Designing a minibinder against a Bacteroides DUF4833 protein

We start with a 77-residue helical minibinder that lays its first helix against a DUF4833 domain-containing protein from Bacteroides sp., supported by the following loop and by helices 2 and 4. Every structure and binding outcome here is computed, not measured.

The target sequence: MKRKVKIILVVMTVFASGFTNPDHAENLPGDYNLFKIDRSRGPDIVMYDVRLDSKGDLDTSSPISVYWKKFTEDGIFEPLTGIQKKFGYGITFQNISEHSADFKFVSSLDRIFELRKSGDDHYRVFTYSGGNKVEVQKLYIHFEDDAFWFPEISRIELVGLDTEKGSMIYESIIP

The starting binder: MVELTPDESRLFEAFIEQVALGLYSKYSVPEIYEAFKANGLNFTIEEVRRLAEGAEIDDEAAERAFREAVEGSRRRQ

Predicted starting complex, target first:
Amino acid sequence: MKRKVKIILVVMTVFASGFTNPDHAENLPGDYNLFKIDRSRGPDIVMYDVRLDSKGDLDTSSPISVYWKKFTEDGIFEPLTGIQKKFGYGITFQNISEHSADFKFVSSLDRIFELRKSGDDHYRVFTYSGGNKVEVQKLYIHFEDDAFWFPEISRIELVGLDTEKGSMIYESIIP
Amino acid sequence: MVELTPDESRLFEAFIEQVALGLYSKYSVPEIYEAFKANGLNFTIEEVRRLAEGAEIDDEAAERAFREAVEGSRRRQ
Repeated sequence: MKRKVKIILVVMTVFASGFTNPDHAENLPGDYNLFKIDRSRGPDIVMYDVRLDSKGDLDTSSPISVYWKKFTEDGIFEPLTGIQKKFGYGITFQNISEHSADFKFVSSLDRIFELRKSGDDHYRVFTYSGGNKVEVQKLYIHFEDDAFWFPEISRIELVGLDTEKGSMIYESIIP
Repeated sequence: MVELTPDESRLFEAFIEQVALGLYSKYSVPEIYEAFKANGLNFTIEEVRRLAEGAEIDDEAAERAFREAVEGSRRRQ
């Protein structure tokens, strides 16, 4: 049997799926990325994307999508497991509206983050650092060492933009 | 349900932390097996596989599988 028949069916299926995709095929990973969490161990990244409805308002059922970009698996995107949501990289929301939400990380940074629409009509995440409002650009988790069994986080670096001064800030959070 | 010793509870919590942080690629069963063995828990590979499968579901499923592995380990001692 010729592999051509198998390949043609796969290609035709992909094209047919592409042609029959809904008019609203978005929530593609990365399209509305707010920020990422990177780590000193392992190449995988946790993505935090805003989720919008068809009107461009927040999806009030879940305003932020959280998922892996797994470079250990050729850059595929994977959902968090239940344990990762509950004890790791998940978030809990409060004060959800069509235009804003507040959230905290489940891993207890003990800090409120604010999802807001900016004057340029894009959603962004804000927090307060030393009394100043900053737009979150990135979080980076530094592990103490490469201990196999009992990893310890030595610090979390918050990279933010002070929107008033237009300067980058770097805050070191000791867990 | 089997009662865990403080050391067993601590090792289970460490396992959950590893899973939560996403430090294990695909929950490598042989690596988890060796890590438990190095810490005095002589689980079988199959018991560790069931633990890894439970961890893909949630913490309650992982805990059930862990307690079953502890029970099995104690019966073999």

On one side, the binder gathers around an aromatic target loop carrying Phe148, Trp149, Phe150 and Pro151. On the other, it covers Ile83 and Phe87 of a target helix. Each mutant edits the running best binder, and its edits carry forward only if it takes over that role.

We begin with Gln18Met and Gly22Asp. Gln18, in helix 1, hydrogen-bonds to the backbone of target Phe148 and Trp149, while loop residue Gly22 grazes target Arg39, Trp68 and Gln84. The pair is predicted to be strongly affinity-reducing. The binder shifts, Met18 rests on target Phe150 and Pro151, and Asp22 finds no lasting partner. Methionine cannot replace the amide's hydrogen bonds, which may be part of the cost.

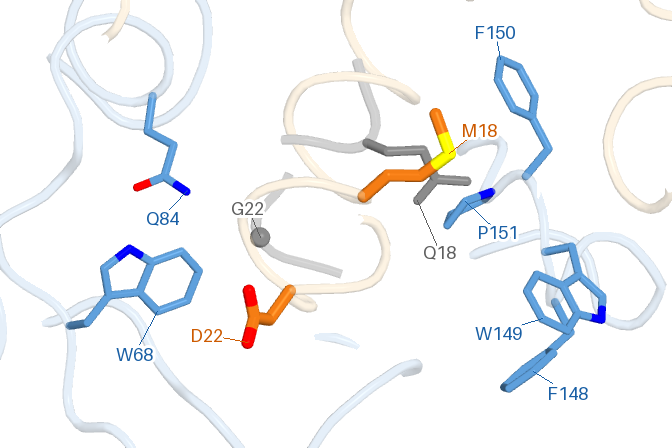
Gln18Met and Gly22Asp, with old side chains gray, new ones orange, and target residues including Trp68, Phe148 and Trp149 blue. Here and below, any dashes link polar atoms that lie close in one sampled model; some don't hold up in repeat predictions, and the text doesn't count them.

Next come Val19Leu, Leu21Asp, Tyr24Gly and Asn39Trp. Val19 contacts target Ile83 and Gln84, Leu21 lies against target Phe143 and Pro151, Tyr24 meets target Phe148, and Asn39 skims the aromatic loop. With these edits, affinity is expected to fall sharply. No reliable pose emerges. One plausible cause is placing a carboxylate on leucine's hydrophobic patch.

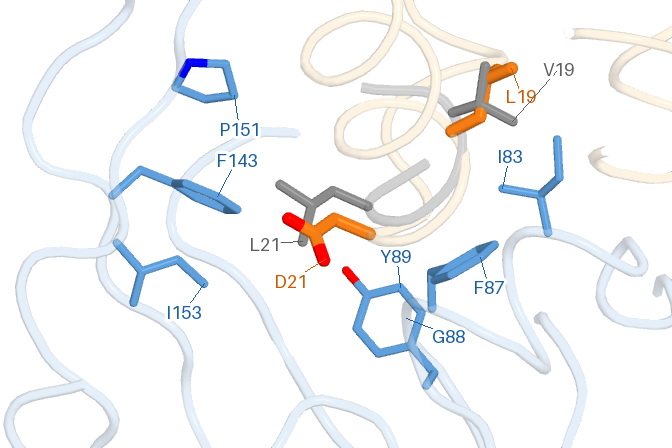
Leu21Asp and Val19Leu, overlaid on the earlier pose near target Ile83, Phe143 and Pro151.

Now take Ala20Pro, Tyr24Phe, Ala55Ser and Asp58Asn. Ala20 sits on target Phe87 and Tyr24 on target Phe148, while the other two brush target Ile83. The modelled complex is much looser than with the running best. Its geometry is uncertain, though proline, lacking a backbone NH, could distort helix 1.

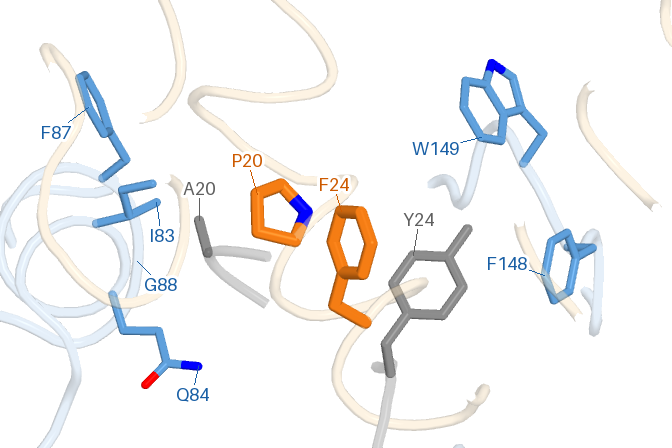
Ala20Pro and Tyr24Phe, overlaid on the earlier pose near target Phe87 and Phe148.

Another mutant combines Gln18Met, Ala20Val, Ser25Leu and Ala55Trp. Gln18 bonds to the aromatic loop and Ala20 meets target Phe87; Ser25 and Ala55 lightly touch target Thr72 and Ile83, respectively. Predicted affinity drops far below the running best. The binder cannot be placed with confidence. Losing the glutamine is again a suspect, as is the added bulk.

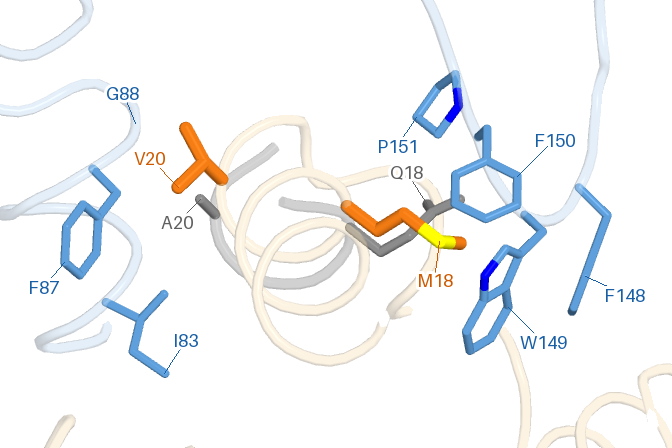
Gln18Met and Ala20Val, overlaid on the earlier pose near target Phe87, Phe148 and Trp149.

Consider Ala14Gly with Lys26Gln. Ala14, in helix 1, rests against target Trp149 and Phe150, and loop residue Lys26 has no steady partner. This mutant shows a computed gain in affinity and becomes the running best. Gly14 only grazes those rings and Gln26 brushes target Gly42, but binder Phe15 now reaches target Trp149, and binder Tyr27 reaches target Phe148. Removing a methyl may let the rings settle differently, or removing a positive charge near target arginines may help.

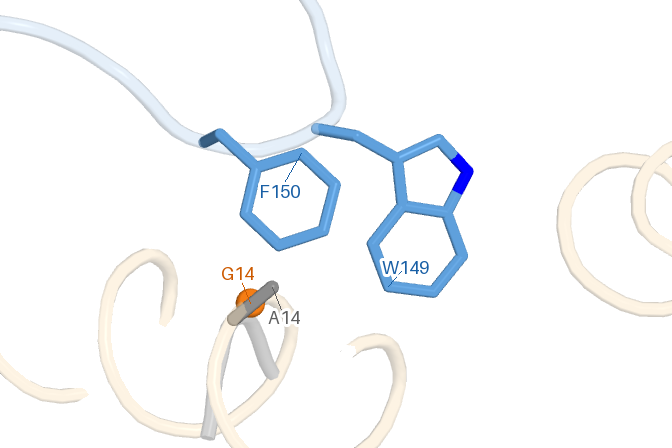
Ala14Gly beside target Trp149 and Phe150.

On that background come Tyr24Ala, Ser25Glu, Pro30Glu and Asn39Gln. Here Tyr24 and Pro30 make no stable contact, Ser25 grazes target Lys70, and Asn39 lies on target Trp149. The predicted verdict is an improved binder, so all four edits carry forward. Glu25 forms a salt bridge with target Lys70, despite the nearby negative charge of target Asp44. Gln39 keeps the tryptophan contact, which binder Phe15 largely loses, and binder Tyr27 gains a hydrogen bond to the backbone of target Asp146. The new polar contacts plausibly help, though no edit is tested alone.

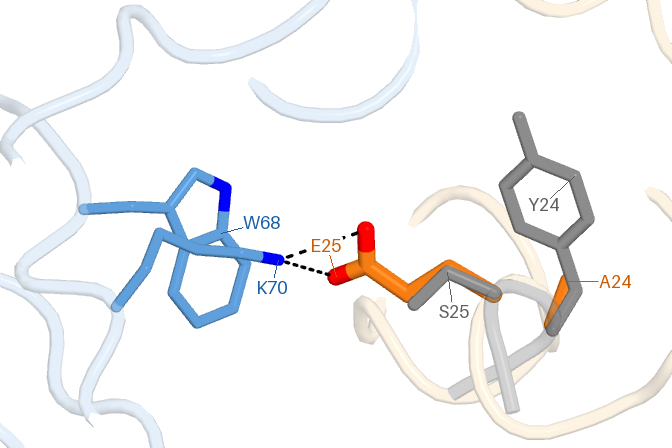
Ser25Glu and Tyr24Ala beside target Trp68 and Lys70.

We turn to Gly14Asn, Phe15Met, Tyr27Gly and Ile32Gln. Gly14 and Phe15 skim the aromatic loop. Tyr27 and Ile32 both press on target Phe148, and the tyrosine also hydrogen-bonds to target Arg41 and Asp146. The prediction marks this set as strongly affinity-reducing. It gives no dependable pose, perhaps because Phe148 loses two hydrophobic partners at once.

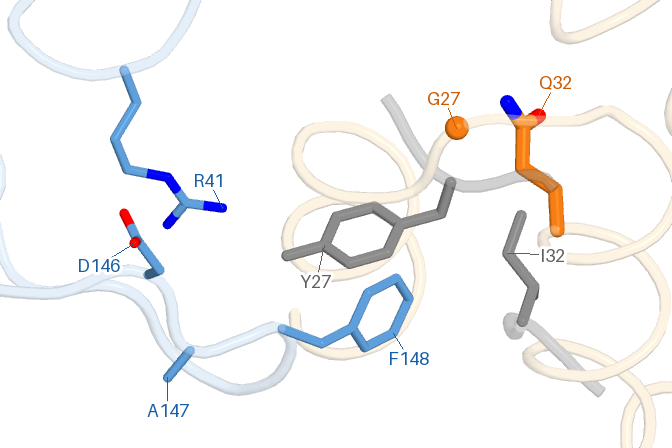
Tyr27Gly and Ile32Gln, overlaid on the earlier pose near target Arg41, Asp146 and Phe148.

Leu23Ile and Tyr27Asp both sit in the binder's loop. Leu23 lies against target Arg41, Phe143 and Pro151, while Tyr27 links target Arg41, Asp146 and Phe148. Given this pair, affinity is expected to decrease greatly. Ile23 keeps leucine's partners, but Asp27 holds nothing. Binder Gln18 and Ile32 lose target Phe148, with the glutamine's hydrogen bond moving to target Trp149. That points toward the missing tyrosine as the larger problem.

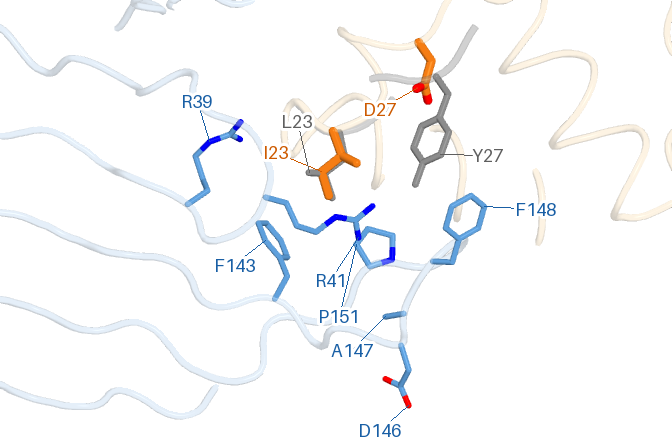
Leu23Ile and Tyr27Asp beside target Arg41, Phe143 and Phe148.

Next are Arg10Ser and Asp58Phe. Arg10, in helix 1, lies along target Phe150, and loop residue Asp58 just reaches target Ile83. The complex is predicted to be far looser than with the running best. The binder adopts a different pose, with neither new residue engaged. Serine may be too short to cover the ring as arginine does.

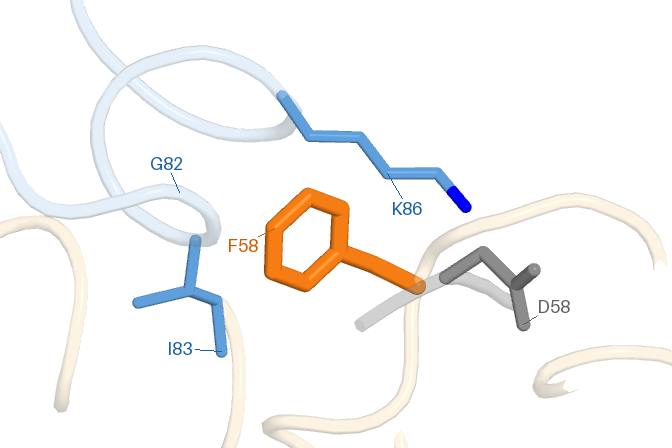
Asp58Phe near target Gly82, Ile83 and Lys86, with the old binder overlaid on the new pose.

Now we pair Tyr27Leu with Gln39Trp. Tyr27 offers both a ring and hydrogen bonds, and Gln39, in helix 2, rests on target Trp149. Against the running best, computed affinity decreases steeply. Leu27 still touches target Phe148 but makes neither hydrogen bond, while Trp39 meets target Trp149 and Phe150. The pose shifts, and binder Gln18 and Ile32 lose their packing against Phe148. Hydrophobic contact alone may be insufficient at 27, although the bulky tryptophan could also displace the binder.

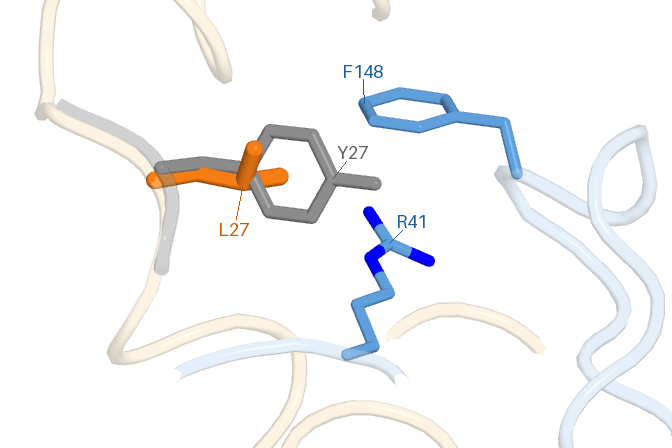
Tyr27Leu near target Arg41 and Phe148, with the old binder overlaid on the new pose.

Take Ala20Thr, Glu25Val, Ala35Trp and Ala62Lys. Ala20 meets target Phe87, Glu25 pairs with target Lys70, Ala35 nestles against target Phe148 and Trp149, and Ala62 brushes target Ile83. This mutant shows a large loss in predicted affinity. No convincing arrangement appears. Valine cannot form the salt bridge, and tryptophan probably overfills alanine's space.

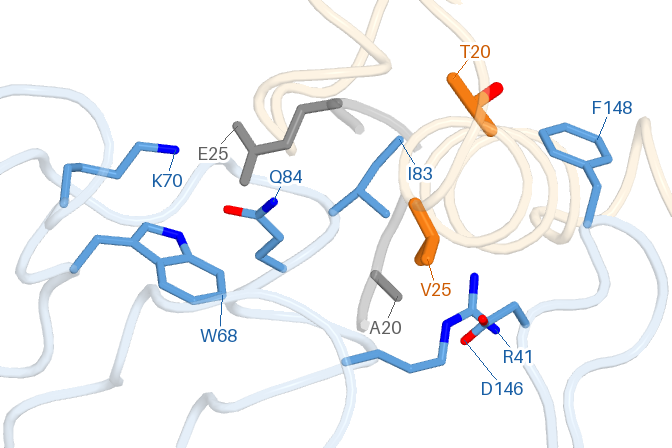
Glu25Val and Ala20Thr, overlaid on the earlier pose near target Lys70, Ile83 and Gln84.

Tyr27Glu and Ile32Asn replace two partners of target Phe148. The computed verdict is a badly impaired binder. In a shifted pose, Glu27 sits near the like charge of target Asp44, and Asn32 has no steady partner. Repulsion and lost hydrophobic cover may both contribute.

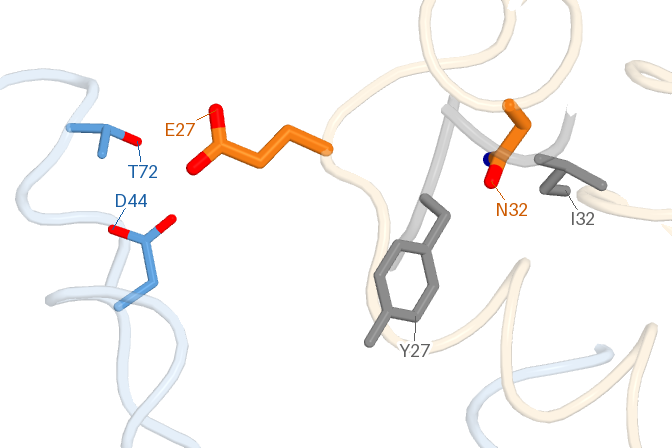
Tyr27Glu and Ile32Asn near target Asp44 and Thr72, with the old binder overlaid on the new pose.

Another mutant carries Gly14Lys, Gln26Lys, Tyr27Asp and Asn42Gly. Gly14 skims the aromatic loop, Gln26 grazes target Arg39, Arg41 and Gly42, Tyr27 holds target Arg41, Asp146 and Phe148, and Asn42 is unengaged. The combination is modelled as strongly affinity-reducing. Without a trustworthy pose, we can only suspect the lost tyrosine, crowding at 14, or lysine's charge beside the arginines.

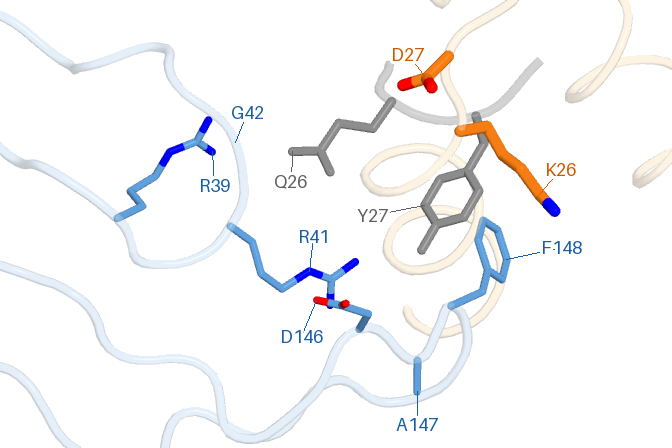
Tyr27Asp and Gln26Lys, overlaid on the earlier pose near target Arg39, Arg41 and Phe148.

Consider Gly22Lys with Asp58Asn. Gly22 lightly contacts target Arg39, Trp68, Gln84 and Tyr89, and Asp58 brushes target Ile83. With these edits, we get a prediction that affinity will drop sharply. The binder's placement is unresolved. Mutants with either charge at 22 have now fared poorly, suggesting a need for glycine's size or flexibility, though each carries a second edit.

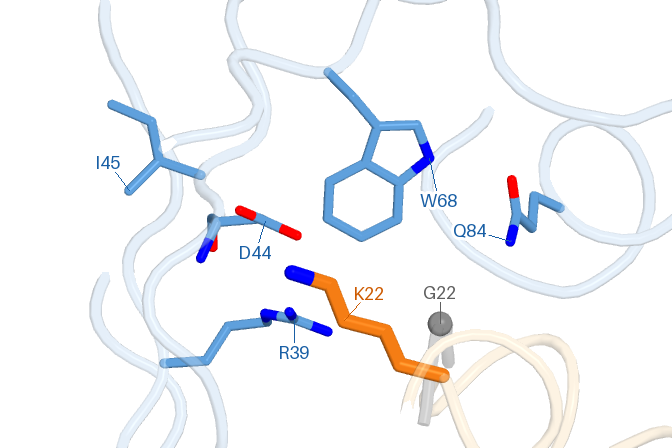
Gly22Lys, overlaid on the earlier pose near target Arg39, Trp68 and Gln84.

Now come Phe15Tyr, Leu23Tyr, Ala35Asn and Ala62Ile. Leu23 sits against target Arg41, Phe143 and Pro151, and Ala35 against target Phe148 and Trp149; the other two make glancing contacts. The predicted complex is much looser than with the running best. Tyr15 meets target Trp149 and Tyr23 bonds to the backbone of target Phe148, but the binder shifts. Position 23 loses target Arg41 and Phe143, Asn35 loses target Trp149, and binder Ile16 and Tyr27 release target Ile83 and Asp146. The new contacts apparently cannot repay those losses.

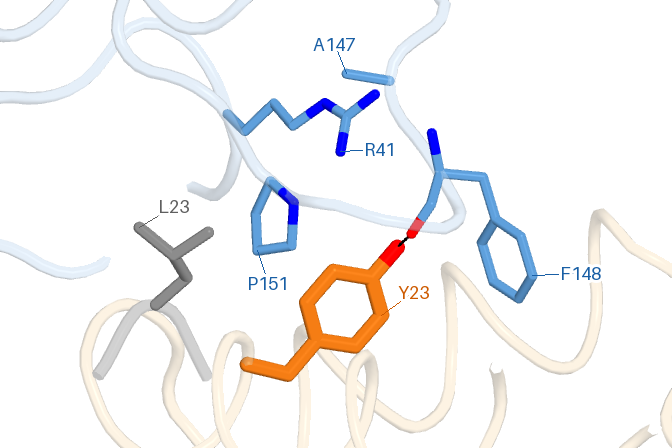
Leu23Tyr near target Arg41, Phe148 and Pro151, with the old binder overlaid on the new pose.

Gly14Thr and Gln26Glu alter two light contacts, with the target's aromatic loop and its Arg39 and Arg41 region, respectively. Modelled affinity falls far below the running best. There is no reliable pose, and such faint contacts explain little, though threonine's branched side chain may crowd or destabilize helix 1.

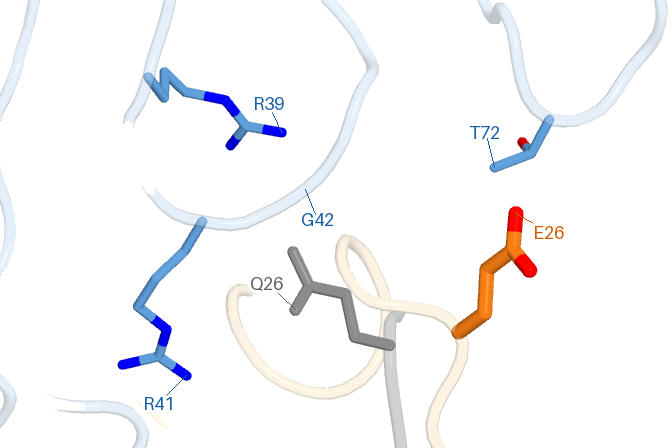
Gln26Glu, overlaid on the earlier pose near target Arg39, Arg41 and Gly42.

We turn to Arg10Asn, Leu11Arg, Leu21Val and Ala62Leu. Arg10 covers target Phe150, Leu11 target Trp149, and Leu21 target Phe143 and Pro151, while Ala62 grazes target Ile83. This mutant shows a large computed loss in affinity. Its pose is uncertain. Shortening two packing side chains and adding charge to a third probably undermines helix 1's hold.

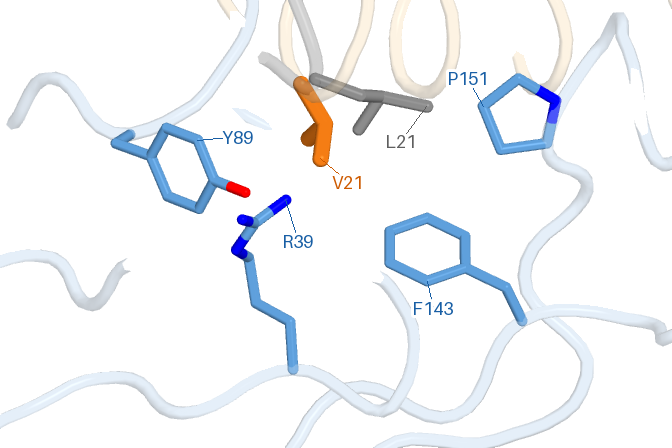
Leu21Val beside target Arg39, Tyr89, Phe143 and Pro151.

The overall best design carries Ala14Gly, Tyr24Ala, Ser25Glu, Lys26Gln, Pro30Glu and Asn39Gln. It is predicted to bind far better than the start, with a confidently modelled interface.

Its sequence: MVELTPDESRLFEGFIEQVALGLAEQYSVEEIYEAFKAQGLNFTIEEVRRLAEGAEIDDEAAERAFREAVEGSRRRQ

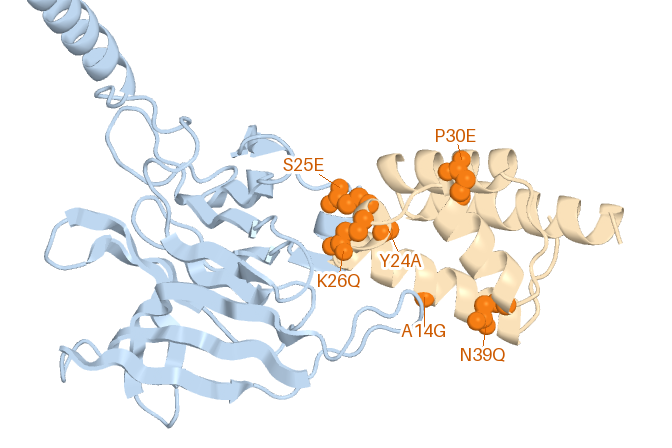
The final complex, with the target pale blue, the binder pale orange, and side chains that differ from the start as orange spheres.

So what does this target want? The predictions favor cover for its aromatic loop, supplied by the binder's long Arg10 and Gln39, hydrophobic Leu11, Ile32 and Phe36, and small Ala35. They favor binder leucines at 21 and 23 against target Phe143 and Pro151, with the backbone of 21 bonding to target Arg39 and Tyr89. Binder Ile16, Val19 and Ala20 cover target Ile83 and Phe87, while binder Asp59 pairs with target Lys86.

Around that packing, the predictions favor an amide at binder position 18 for the target loop's backbone, a carboxylate at 25 for target Lys70, and a tyrosine at 27 to supply both ring and hydrogen bonds. Because edits come in groups, each preference is an inference. Still, the predictions argue against enlarging the glycines at 14 and 22 or the alanines at 20 and 35, putting polar groups in the hydrophobic contacts, and giving up Tyr27.